The target is a DNA-binding transcriptional regulator of the MarR family, possibly a single domain of it.

Target sequence: MGVGDVNKHREIGKYISILQRLSNIYFANELSSYQIGCGQQFFLLQIFKNPGISLQELASNGSFDKATATRAVKKLEEEAYVRTETDGEDKRVRHIYATEKAKMVVDITRNSVDFLTEVMLEGFTEEERDSAEAFLIRMADNSYRHIIANKGKE

Starting binder, a 91-residue minibinder: QSKEAIHNEQYALQLAALQAAGPKTDEEMEALMSDLKEAFFAFAEPEIKAIIAEAGGADPEKVYDRALSNFEDMWKNLNDYLWVYFEMHLQ

The site is largely helical. It includes the target's hydrophobic Ile18, Leu22 and Ile25 alongside Lys14 and Arg21, a stretch around Gly37, and a charged patch around Lys75. The binder meets it with its third helix. All structures and binding outcomes here are computed, not measured. Each variant is built on and compared with the incumbent, the best design so far.

## Variant 1

Binder Asp73 to Glu, Tyr81 to His and Val84 to Ala together plainly weaken predicted binding. Glu73 gives up the salt bridge to target Lys75 and hydrogen-bonds to the Cys38 backbone. His81 still lies against target Ile25, but Ala84 only grazes Arg21 and Leu22, where valine packed. Either loss could explain the decline.

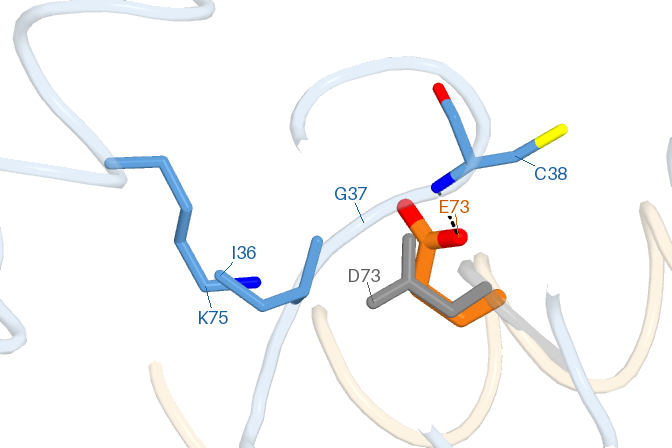
Asp73 to Glu near target Gly37, Cys38 and Lys75, with the old side chain gray, the new one orange and target residues blue. Dashes in these pictures mark polar contacts in a single prediction; the text counts only contacts that most of the models share.

## Variant 2

Binder Asp80 to Gly is predicted to be strongly deleterious, and the complex cannot be modelled reliably. The aspartate paired with target Arg21, hydrogen-bonded to Asn24 and packed against Ile25. Glycine has no side chain to do this and may also loosen the helix.

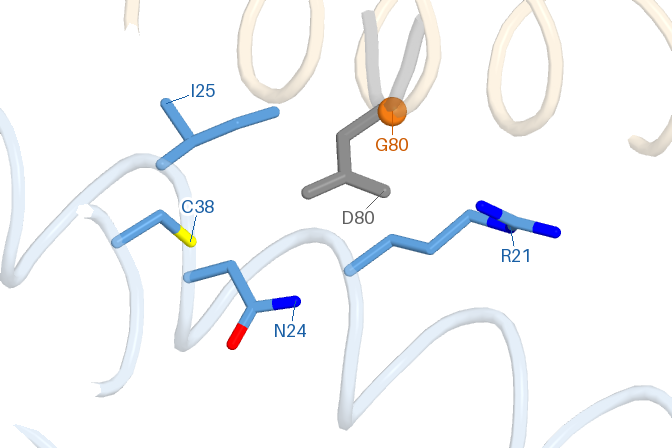
Asp80 to Gly, laid onto the earlier pose, with target Arg21, Asn24 and Ile25.

## Variant 3

With binder Arg66 to Asn, Asp73 to Arg and Asp80 to Trp, predicted binding is far weaker. No dependable pose emerges. The old residues formed salt bridges with target Glu79, Lys75 and Arg21, respectively. None of the replacements supplies the matching charge, though their individual effects cannot be separated.

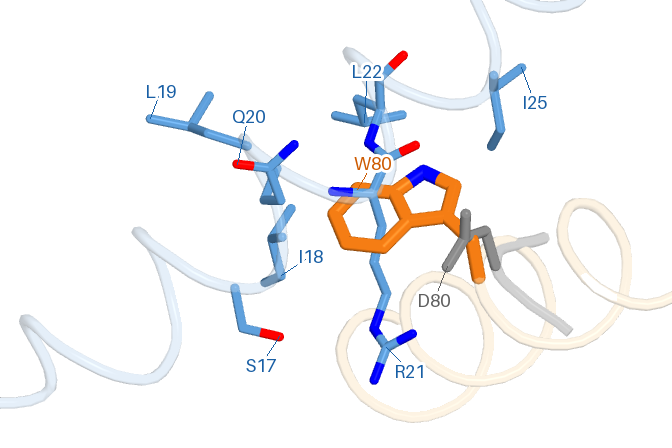
Asp80 to Trp, laid onto the earlier pose, with target Ile18, Arg21, Leu22 and Ile25.

## Variant 4

Binder Arg66 to Lys is predicted to be neutral. The salt bridge to target Glu79 gives way to faint contact with Gln35 and Glu79. Retaining the positive charge may be enough here.

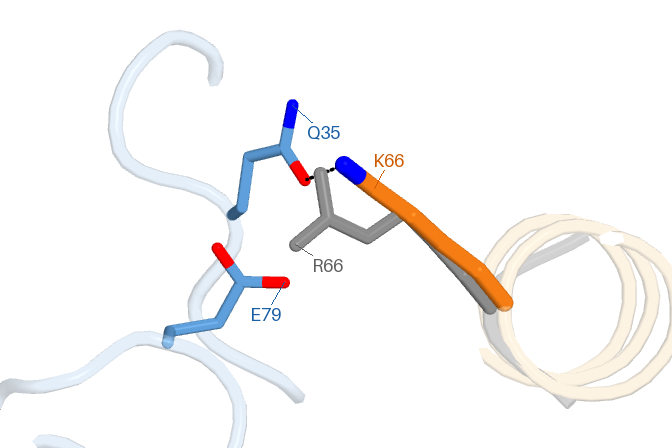
Arg66 to Lys beside target Gln35 and Glu79.

## Variant 5

Binder Lys76 to Met, Asp80 to Lys and Tyr81 to Met leave predicted binding much weaker. The binder's placement becomes uncertain. Lys76 had no stable contact and Tyr81 rested on target Ile25. Reversing the charge that faced target Arg21 is a plausible cause, but is not isolated here.

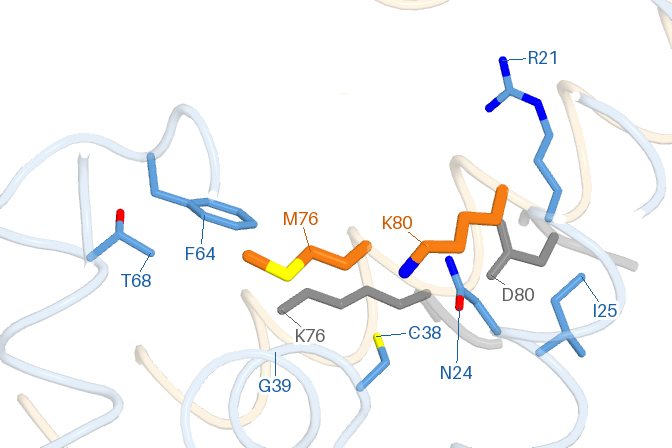
Asp80 to Lys and Lys76 to Met, with target Arg21, Ile25, Cys38 and Phe64.

## Variant 6

Binder Trp83 to Phe sharply weakens predicted binding. Phenylalanine still packs against target Arg21 and adds Ser17, while binder Val84 loses Arg21 and new contacts appear elsewhere. These shifts do not explain so large a drop. The broader indole ring may cover the arginine better.

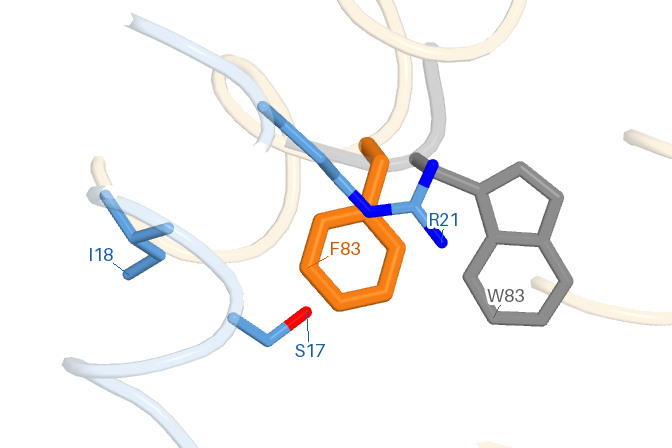
Trp83 to Phe beside target Ser17, Ile18 and Arg21.

## Variant 7

Binder Ala20 to Glu, Trp75 to Gly and Asp80 to Asn are jointly predicted to be highly deleterious. The model finds no convincing pose. Neither Ala20, in the first helix, nor Trp75 held steady contact with the target, but swapping tryptophan for glycine could destabilize the binder itself. Asn80 also removes the charge facing target Arg21, so the cause remains open.

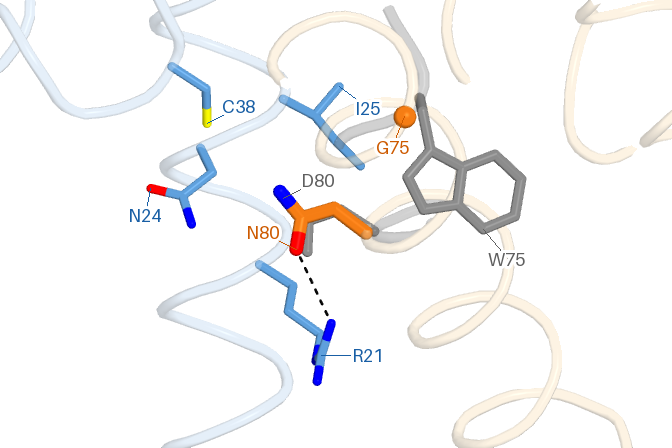
Asp80 to Asn and Trp75 to Gly, with target Arg21, Asn24 and Ile25.

## Variant 8

Binder Lys76 to Ser leaves predicted binding essentially unchanged. Neither side chain engages the target consistently. Binder Ser69 loses its hydrogen bond to target Lys75 at no evident cost.

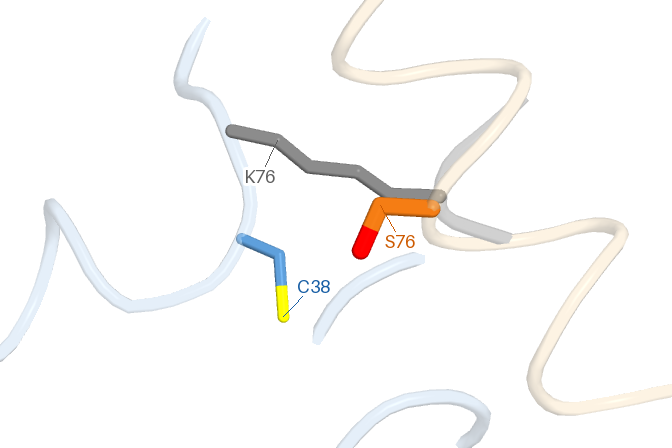
Lys76 to Ser near target Cys38.

## Variant 9

Binder Glu87 to Tyr makes predicted binding plainly stronger. Glutamate made a backbone hydrogen bond with target Lys14 and packed on Ile18. Tyrosine packs against both, its ring probably suiting their hydrocarbon surfaces, and binder Asp80 gains packing with Asn24. This variant becomes the incumbent.

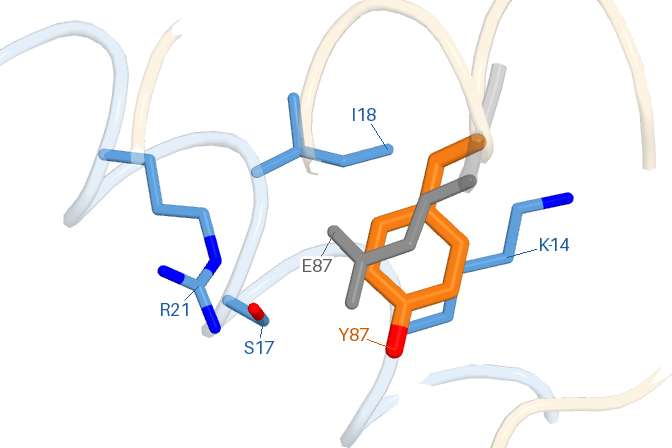
Glu87 to Tyr among target Lys14, Ser17, Ile18 and Arg21.

## Variant 10

After binder Tyr87 to Arg, predicted binding is far weaker. Arginine keeps the packing on target Lys14 and Ile18 and adds hydrogen bonds with Lys14 and Ser17. However, it brings positive charge close to target Arg21, and repulsion likely outweighs the gains.

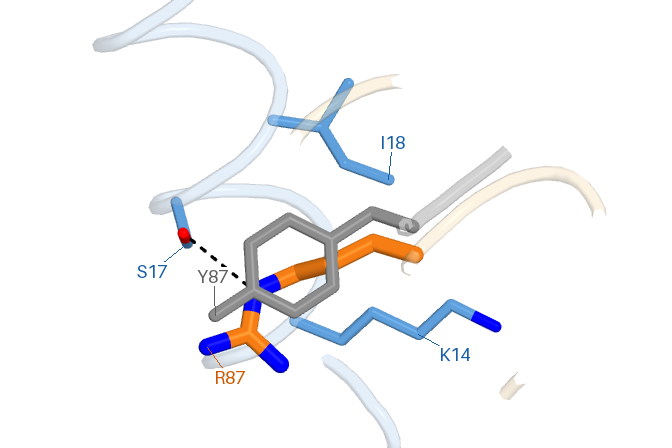
Tyr87 to Arg beside target Lys14, Ser17 and Ile18.

## Variant 11

Binder Ala5 to Glu, Asn70 to Asp and Lys76 to Met are together predicted to be beneficial. Glu5 stays off the interface. Asn70 only brushed target Gln35, whereas Asp70 forms a salt bridge with Lys75. Met76 packs against target Cys38 and Gly39, which lysine did not engage. Either gain could be responsible, even as binder Arg66 approaches the like-charged Lys75. All three replacements carry forward.

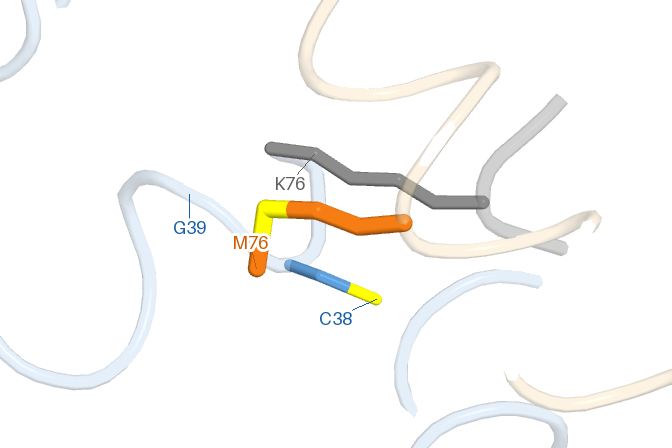
Lys76 to Met beside target Cys38 and Gly39.

## Variant 12

Returning binder Tyr87 to Glu makes little difference to predicted binding. Glutamate loses packing on target Lys14 but keeps Ile18, hydrogen-bonds with Lys14 and Ser17, and forms a salt bridge with Arg21. That bridge, absent from the starting design, may explain why it now matches tyrosine. The incumbent keeps Tyr87.

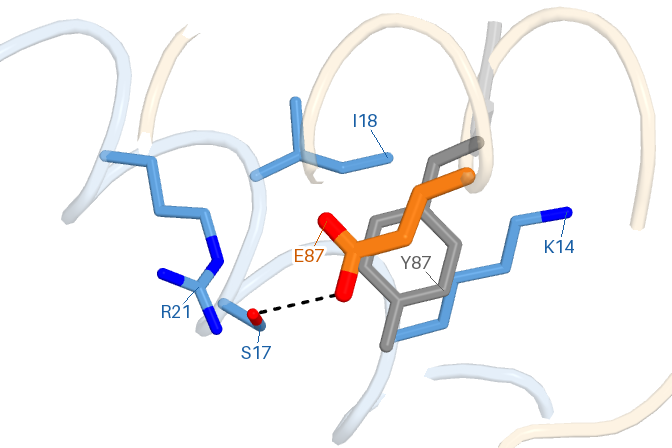
Tyr87 to Glu among target Lys14, Ser17, Ile18 and Arg21.

## Variant 13

Binder Arg66 to Gln is predicted to be plainly deleterious. In the incumbent, arginine forms salt bridges with target Glu78 and Glu79, while glutamine scarcely reaches Glu78. Binder Lys62 and Asp73 also lose packing. Given the earlier tolerance of lysine, positive charge seems useful here despite target Lys75 nearby.

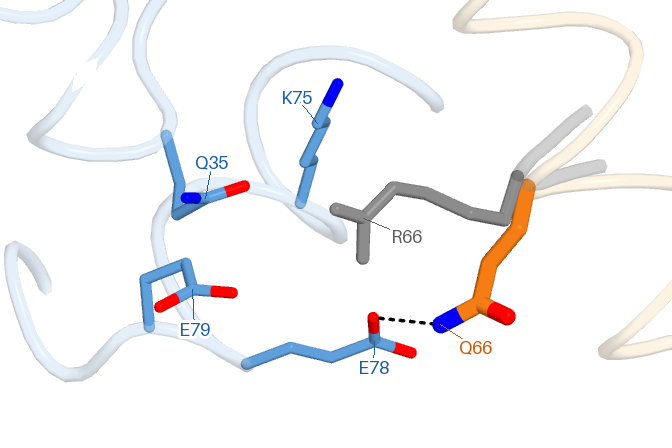
Arg66 to Gln near target Lys75, Glu78 and Glu79.

## Variant 14

Binder Asp80 to Lys, this time alone, greatly weakens predicted binding. Lysine packs along target Arg21, Asn24, Ile25 and Cys38, but the Arg21 salt bridge and Asn24 hydrogen bond vanish, as does binder Asp73's hydrogen bond to Gln40. Packing apparently cannot replace a polar partner for Arg21.

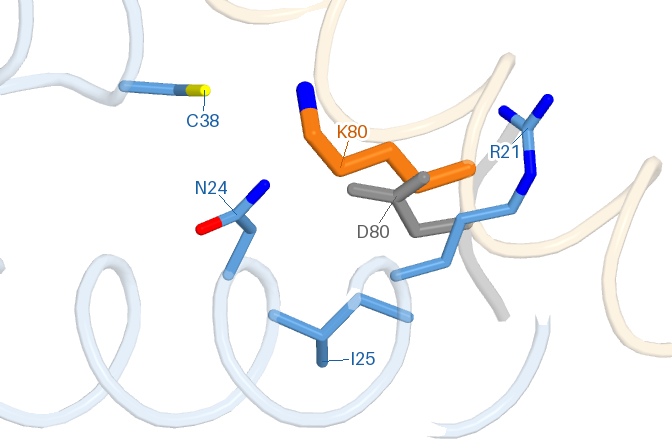
Asp80 to Lys among target Arg21, Asn24, Ile25 and Cys38.

## Variant 15

With binder Ser69 to Val, Asp80 to Asn and Gln91 to Asn, predicted binding is stronger. Valine packs against target Gln40, Arg71 and Lys75, which serine only skimmed. Asn80 trades the Arg21 salt bridge for a hydrogen bond, keeping Ile25 but losing the bond to Asn24. Loop position 91 remains marginal near Lys14. Elsewhere, binder Lys62 gains a salt bridge to target Glu78, and Asp65 loses one to Lys74. No replacement can be credited alone, but position 80 evidently need not be charged in this setting. All three are kept.

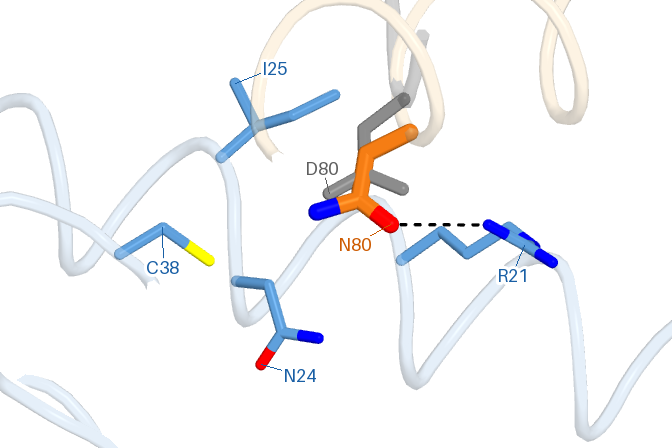
Asp80 to Asn among target Arg21, Asn24, Ile25 and Cys38.

## What the target wants

Variant 15 is the best design overall, with a confidently modelled interface and far stronger predicted binding than the start.

Final sequence: QSKEEIHNEQYALQLAALQAAGPKTDEEMEALMSDLKEAFFAFAEPEIKAIIAEAGGADPEKVYDRALVDFEDMWMNLNNYLWVYFYMHLN

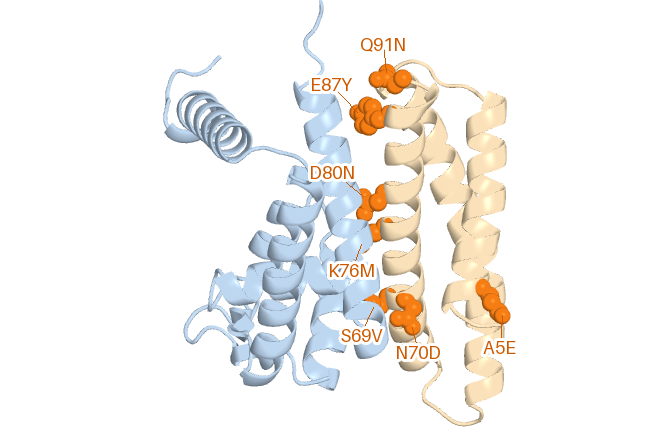
The final complex, with the target pale blue, the binder pale orange and side chains that differ from the start as orange spheres.

The predictions favor a helix that surrounds target Arg21 with tryptophan at binder position 83 and a compact hydrogen-bond acceptor, aspartate or asparagine, at 80. Tyr81, Val84 and Met88 cover the target's Ile25, Leu22 and Ile18. Position 87 suits tyrosine, or glutamate when it reaches Arg21.

Further along, the predictions favor positive charge at binder position 66, facing target Glu78 and Glu79. Binder Asp70 pairs with target Lys75, Asp73 hydrogen-bonds around Gly39 and Gln40, and Val69 and Met76 add hydrophobic packing, though these residues are supported only in combination.

The replacements predicted to cost most on their own, and so best avoided, are positive charge at binder positions 80 or 87 near target Arg21, glycine at 80, and the smaller phenylalanine ring at 83.